Researcher: A lone methionine sits among the many aspartates of this site, on an ADF-H domain-containing protein from Nocardia. The target sequence is: MHLSLDSAHGELDDFLADRVPNRYVRLRLRDEHTISPMDDGVAASFDDLLDDLPEAEACWVLVHFGYADSDGDRIIEPVILSWAPPAMRGSAGAQLVLGARDIALRLTEPVPQILLTRRMSHQDVAQFLRSRH

The starting antibody Fv, numbered sequentially along each chain, is: VH: DVQLQESGPSLVKPSQTLSLTCSVTGDSVTNYSWSWIRKFPGNRLEYMGYVSIRGNTNYNPSLKSRISITRDTSKNQYYLDLNSVTTEDTATYYCANRNLNYWGQGTLVTVSA VL: DIVLTQSPATLSVTPGNSVSLSCRASQSVKNLVHWYQQKSHESPRLLIKFATKLLSGIPSRFSGSGSGTDFTLSINSVETEDFGMYFCQQALGVFFTFGGGTKLEIK

Predicted structure:
Amino acid sequence: MHLSLDSAHGELDDFLADRVPNRYVRLRLRDEHTISPMDDGVAASFDDLLDDLPEAEACWVLVHFGYADSDGDRIIEPVILSWAPPAMRGSAGAQLVLGARDIALRLTEPVPQILLTRRMSHQDVAQFLRSRH
Amino acid sequence: DVQLQESGPSLVKPSQTLSLTCSVTGDSVTNYSWSWIRKFPGNRLEYMGYVSIRGNTNYNPSLKSRISITRDTSKNQYYLDLNSVTTEDTATYYCANRNLNYWGQGTLVTVSA
Amino acid sequence: DIVLTQSPATLSVTPGNSVSLSCRASQSVKNLVHWYQQKSHESPRLLIKFATKLLSGIPSRFSGSGSGTDFTLSINSVETEDFGMYFCQQALGVFFTFGGGTKLEIK
């Protein structure tokens, strides 16, 4: 089963073109078949982005994540942050994985998913990404 | 679609508190950070501040001693309180999400004796 | 604060002619400038995001250019519905700031 991204093509194309730290698109499941944008922009910090995770709705945050790799070099790479508020954790997991897969396929490049079951810090995400390289 | 509507008094006396309500329909107030913007006579726009989804507030330093932005998730509303107003606070007040994708229609508030 | 200076303050134009509106930032804001139109008795309407990205539903006669400190909104062949106020806004800082606006009026 594949979810439609037809309503988000413009936002996703703009995201791929604007490879700057903290550039983001927030996406949600609009209905049982469709992922649609909530908003997009450039966050002042990664922590400001986490401050805007919905309290009662699951979502994906597609972000250009900036960090220093294990050699100290500055990297900017796209990441899918999958969020479910605590009330939805048991029921949202499969849809978050399916949606992240479909978003990654639309982006046509490898984009890691990080499933946020607790609010992770910038350093937590950076360490995860370093461990994959 | 997100829709925003301001409500509150159109006339406030100097030294009083200006209190406005933004009613959110078409989406939950818990899905966005919310801001207030005002336009003075002469068309100058000022970003007054915002409240984040987690309830953290960030206020324009020029207003931070007088401004409060709060929300009520059960009513799907958020609010502006501006204390100790003067005639210089006369403006059209807009509610909007933090990123300014969605705007209310605006409400003119006149501060006059 | 990041100051945005818009010029001219007023621009009188005959419909059918083309115009350019300027926005200058006091420091680099990269491409993080948005353009709004505001007609009488309406809220601001977003036209262009990130200096150059025309929003869906906005007529193609509008375009944006620039980066760093100098930004331009262009209207090719102005139509009667285009008259009103135009604002630029920077989105680099925690607090957004707006330019002083350009009034586009009929000559």

Modeller: That methionine is target Met38, which lies on a strand against heavy-chain Asn31 and Tyr32. All structures here are computed, and every effect comes from comparing predicted interfaces, with nothing measured.

Researcher: Suppose I claim that heavy-chain p.Arg98Lys, in CDR-H3, improves on the start. Do you agree?

Modeller: I agree, it is predicted to bind better. Arginine only grazes target Asp48 and Asp52, whereas lysine forms a salt bridge with Asp52, perhaps because its compact charged tip fits better. Heavy-chain Asn99 also gains a hydrogen bond to the backbone of target Asp40. This mutant becomes the incumbent.

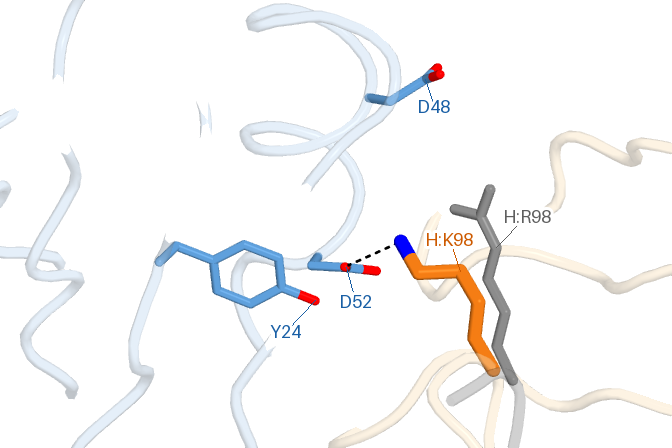
Heavy-chain p.Arg98Lys near target Tyr24, Asp48 and Asp52, with the old side chain gray, the new one orange and the target blue. The close-ups each come from a single predicted structure, whose polar contacts are dashed; the text goes by what most predictions agree on, which may be fewer bonds.

Researcher: Would heavy-chain p.Asp27Ser, p.Arg54His and p.Asn101Arg together grip more firmly?

Modeller: No, far less firmly in the prediction. His54 gains hydrogen bonds to target Asp51 and Glu55, but Ser27 gives up the salt bridge to target Arg28, and Arg101 no longer rests on target Asp39. Heavy-chain Arg71 also loses its bridge to Glu55. The lost charge pairs may matter, though no change is isolated.

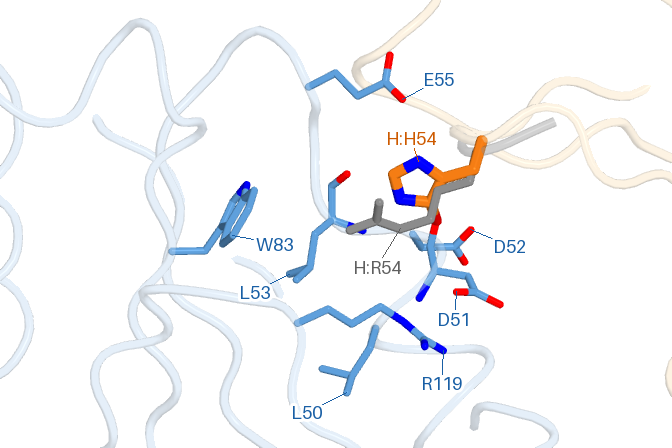
Heavy-chain p.Arg54His near target Asp51, Asp52 and Glu55.

Researcher: Could heavy-chain p.Tyr32Met with light-chain p.Leu32His boost binding?

Modeller: No, predicted binding drops sharply. In the incumbent, these CDR1 residues cover target Met38 and Val42, respectively. The mutant cannot be placed reliably, so I can only suspect that it disturbs those nonpolar contacts.

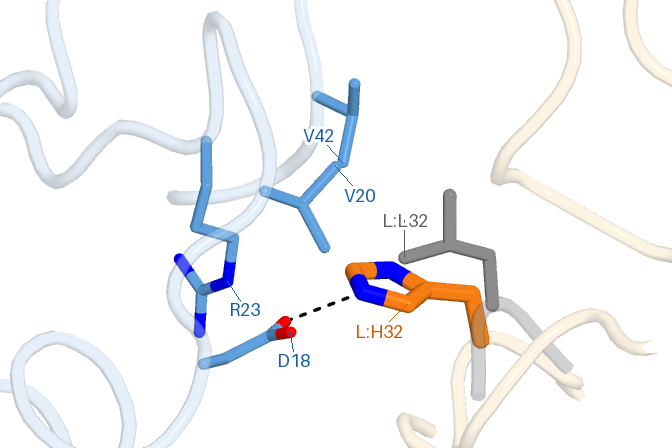
Light-chain p.Leu32His near target Arg23 and Val42.

Researcher: True or false: heavy-chain p.Tyr50Asp and p.Arg54Glu with light-chain p.Phe50Asp cost binding.

Modeller: True, a large loss is predicted, again without a trustworthy pose. Heavy-chain Tyr50 and Arg54 lie by target Asp48 and Asp51, while light-chain Phe50 leans on target Arg23. Adding acids against such an acidic surface plausibly causes repulsion.

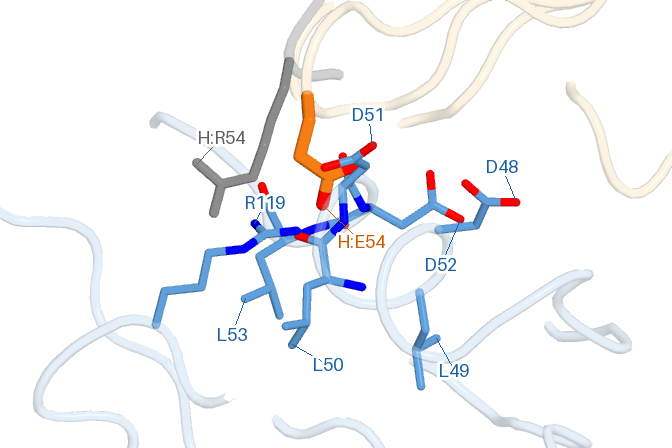
Heavy-chain p.Arg54Glu, laid onto the earlier design's pose, near target Asp48, Asp51 and Asp52.

Researcher: Do heavy-chain p.Asp27Gln and p.Tyr32Glu with light-chain p.Phe50Lys make a better binder?

Modeller: No, a much worse one, as modelled. Lys50 bridges to target Asp14 and Asp40, but the binder shifts. Gln27 and Glu32 find no lasting partners, giving up target Arg28 and Met38, and heavy-chain Asn31 loses its hold too. The new bridges apparently cannot make up for dislodging CDR-H1.

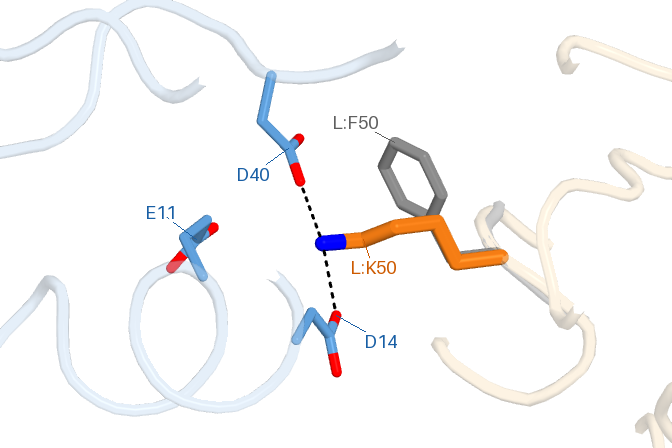
Light-chain p.Phe50Lys near target Glu11, Asp14 and Asp40, with the old binder laid onto the new pose.

Researcher: What happens with heavy-chain p.Thr30Tyr and light-chain p.Lys49Tyr?

Modeller: Predicted binding falls steeply. Tyr30 settles against target Glu55 with a backbone hydrogen bond, but heavy-chain Arg71 loses its bridge to that glutamate. In the light-chain framework, Tyr49 trades a salt bridge with target Asp40 for a hydrogen bond to target Asp14. Neutral contacts may be poor substitutes for these charge pairs.

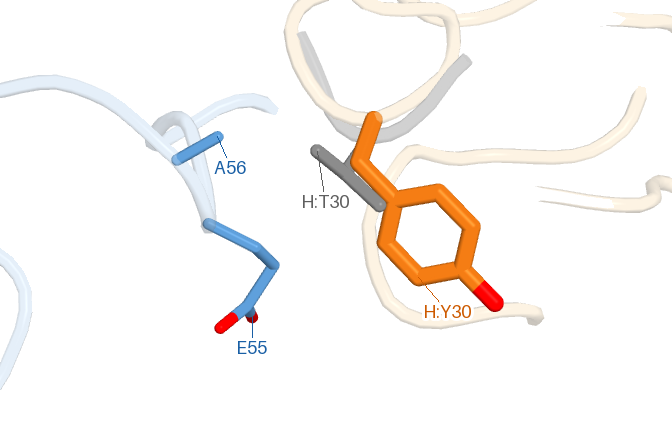
Heavy-chain p.Thr30Tyr beside target Glu55 and Ala56.

Researcher: Say I claim that heavy-chain p.Asn101Arg alone beats the incumbent.

Modeller: I disagree, it is predicted to be about equal. Arginine keeps asparagine's contact with target Asp39 and adds a salt bridge to target Glu11. The contacts don't explain why that brings no benefit. The incumbent stays.

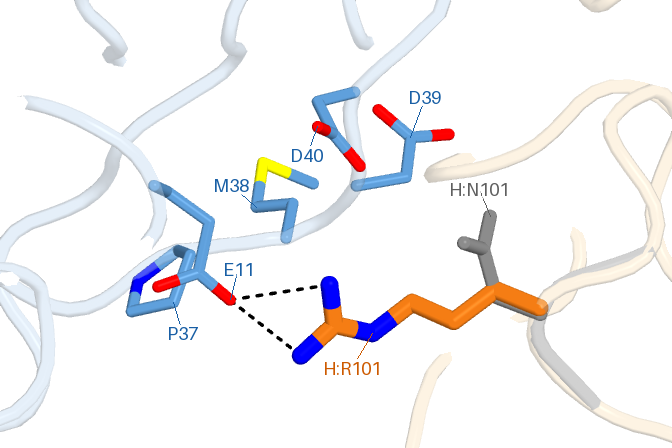
Heavy-chain p.Asn101Arg near target Glu11 and Asp39.

Researcher: Would heavy-chain p.Ser33Val with light-chain p.Lys53Tyr hold on more tightly?

Modeller: No, the modelled hold is weaker. Valine touches target Asp52 but cannot make serine's hydrogen bond. Tyr53 leaves target Asp14 for Ala17 and Asp18, and heavy-chain Asn56 loses its hydrogen bond to target Asp51. The aspartates seem left with poorer partners.

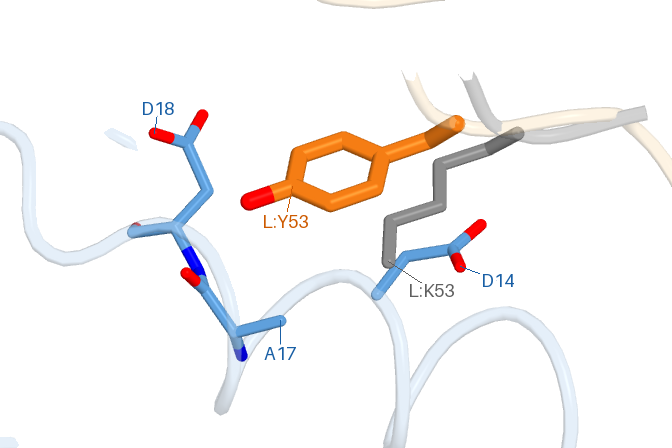
Light-chain p.Lys53Tyr near target Asp14, Ala17 and Asp18.

Researcher: Could heavy-chain p.Ile53Ala with p.Asn101Arg strengthen binding?

Modeller: Yes, a gain is predicted. In CDR-H2, isoleucine spans target Asp52 through Glu55, while alanine touches only Asp52. Heavy-chain Tyr32 picks up target Asp39 and takes over from heavy-chain Tyr102 in hydrogen bonding to the Met38 backbone. Arg101 has no stable contact here and makes little difference alone, so alanine probably drives the gain, perhaps by relieving crowding. Both changes carry forward.

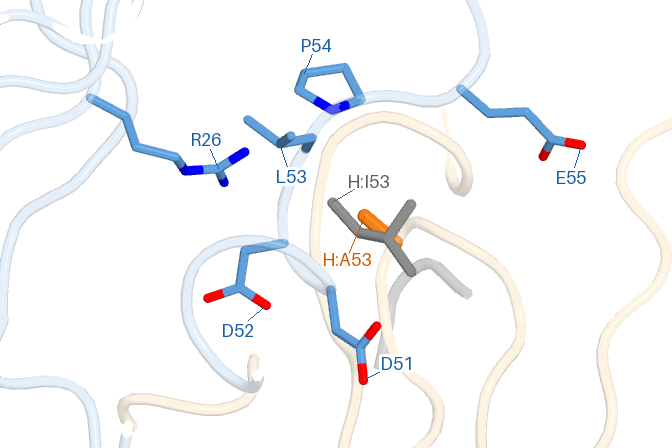
Heavy-chain p.Ile53Ala beside target Asp52, Leu53, Pro54 and Glu55.

Researcher: True or false: heavy-chain p.Ser52Gly with light-chain p.Phe50Tyr sacrifices some binding.

Modeller: True, the prediction is weaker. Glycine loses serine's contact with target Asp51, and heavy-chain Arg54 and Asn56 loosen there too. Tyr50 keeps target Arg23 but loses Gly41 and Val42, possibly because its hydroxyl suits that nonpolar patch poorly. Either change could be responsible.

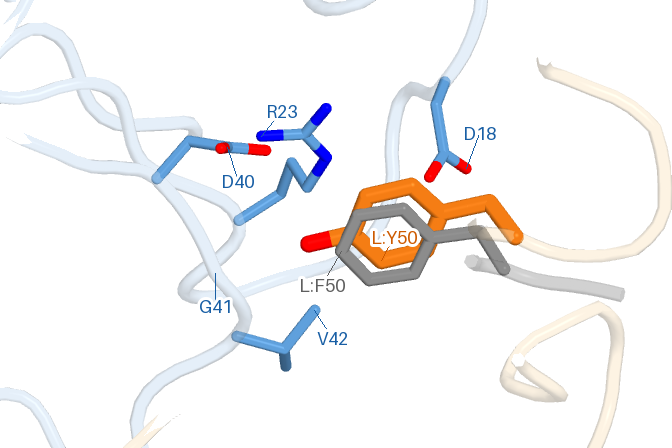
Light-chain p.Phe50Tyr near target Arg23, Gly41 and Val42.

Researcher: Do heavy-chain p.Thr30Leu and p.Ser33Gly with light-chain p.Val94Arg improve the binder?

Modeller: Yes, in the prediction they do. Leu30 keeps the backbone hydrogen bond to target Glu55 and extends onto Ala56. Gly33 surrenders the hydrogen bond to target Asp52, but the backbone of heavy-chain Ala53 supplies one. In CDR-L3, Arg94 exchanges contact with target Ala44 for a salt bridge to Asp48. The credit can't be divided, and all three enter the incumbent.

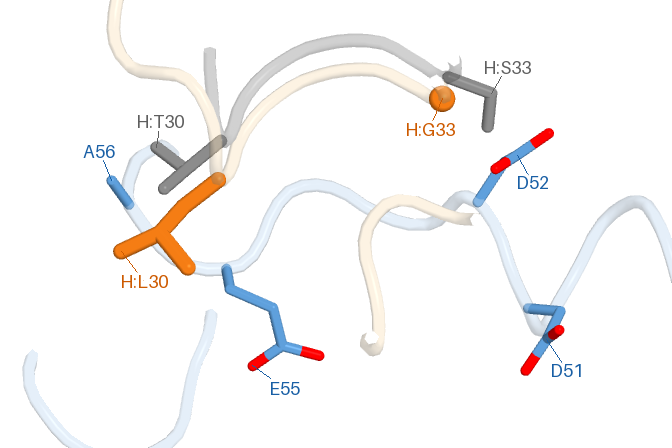
Heavy-chain p.Thr30Leu and p.Ser33Gly near target Asp51, Asp52, Glu55 and Ala56.

Researcher: What happens with heavy-chain p.Lys98Leu and light-chain p.Ala91Pro?

Modeller: Predicted binding stays about level. Leucine loses the bridge to target Asp52, but the heavy-chain Gly33 backbone now hydrogen bonds to that aspartate, which may compensate. Pro91 only brushes target Val42, and light-chain Leu32 loses its contact there. Neither change is kept.

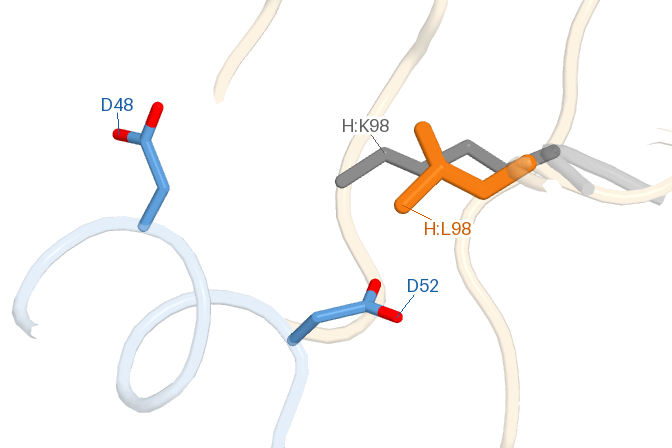
Heavy-chain p.Lys98Leu near target Asp48 and Asp52.

Researcher: Suppose I claim that heavy-chain p.Asn31Thr with light-chain p.Arg94Pro is better.

Modeller: I disagree, it is predicted to bind worse. Thr31 still hydrogen bonds to target Glu57 but loses asparagine's contacts with Pro54 and Ala56. Pro94 rests on target Ala44 and forfeits the Asp48 bridge. Both losses could contribute.

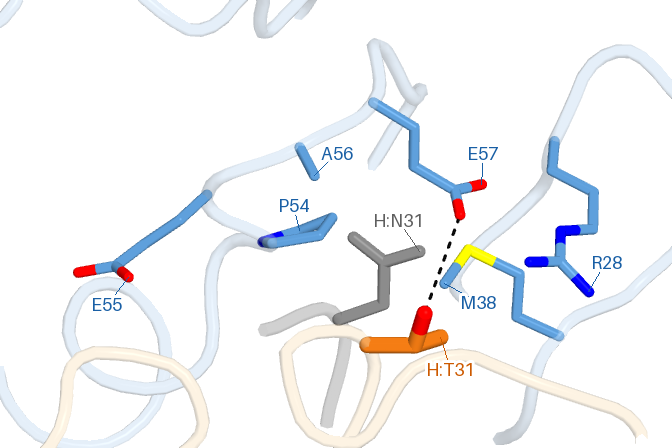
Heavy-chain p.Asn31Thr near target Pro54, Ala56 and Glu57.

Researcher: Would heavy-chain p.Ser28Gly with light-chain p.Lys53Arg and p.Arg94Ile grip more firmly?

Modeller: No, less firmly, as computed. Gly28 drops only a glancing contact with target Ala56. Arg53 touches target Asp14 without lysine's salt bridge, and Ile94 swaps the bridge to target Asp48 for contact with Ala44. Those missing bridges are the likeliest cause.

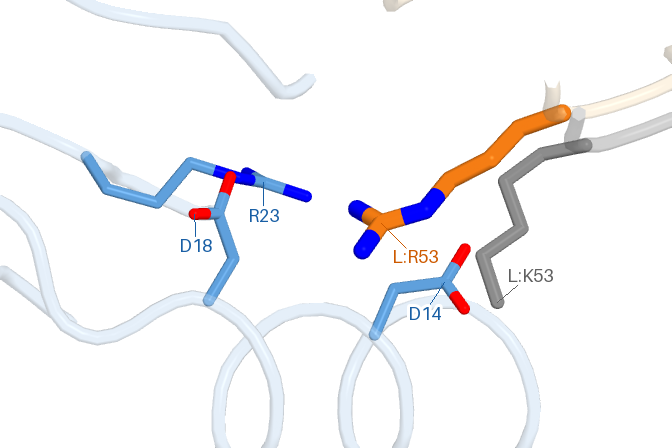
Light-chain p.Lys53Arg near target Asp14, Asp18 and Arg23.

Researcher: Which design comes out best overall?

Modeller: The one carrying heavy-chain p.Thr30Leu, p.Ser33Gly, p.Ile53Ala, p.Arg98Lys and p.Asn101Arg with light-chain p.Val94Arg. It is predicted to bind far better than the start, with a confidently modelled interface. Its sequence is: VH: DVQLQESGPSLVKPSQTLSLTCSVTGDSVLNYGWSWIRKFPGNRLEYMGYVSARGNTNYNPSLKSRISITRDTSKNQYYLDLNSVTTEDTATYYCANKNLRYWGQGTLVTVSA VL: DIVLTQSPATLSVTPGNSVSLSCRASQSVKNLVHWYQQKSHESPRLLIKFATKLLSGIPSRFSGSGSGTDFTLSINSVETEDFGMYFCQQALGRFFTFGGGTKLEIK

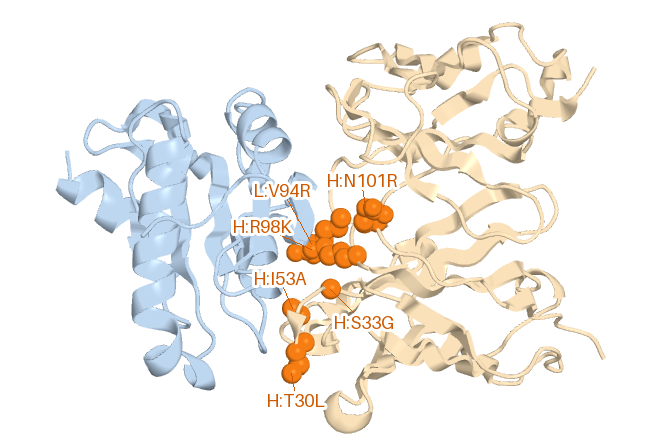
The final complex, with the target pale blue, the binder pale orange and side chains that differ from the start as orange spheres.

Researcher: So what does this target want from a binder?

Modeller: The predictions favor well-placed positive charges: light-chain Lys49, Lys53 and Arg94 facing target Asp40, Asp14 and Asp48, respectively. Heavy-chain Lys98 suits target Asp52 better than arginine, though that bridge appears replaceable. One acid, heavy-chain Asp27, pairs with target Arg28.

They also favor aromatic or nonpolar cover, with heavy-chain Tyr32 on target Met38, and light-chain Phe50 and Leu32 over target Gly41 and Val42. Heavy-chain Ser52, Arg54 and Asn56 hydrogen bond to target Asp51, with little bulk at heavy-chain positions 33 and 53, while heavy-chain Leu30 and Asn31 follow the target loop from Pro54 to Glu57.

Most of these preferences are inferred from combined changes. On that evidence, avoid adding acids opposite the aspartates, stripping the aromatic contacts, or assuming that any extra salt bridge will help.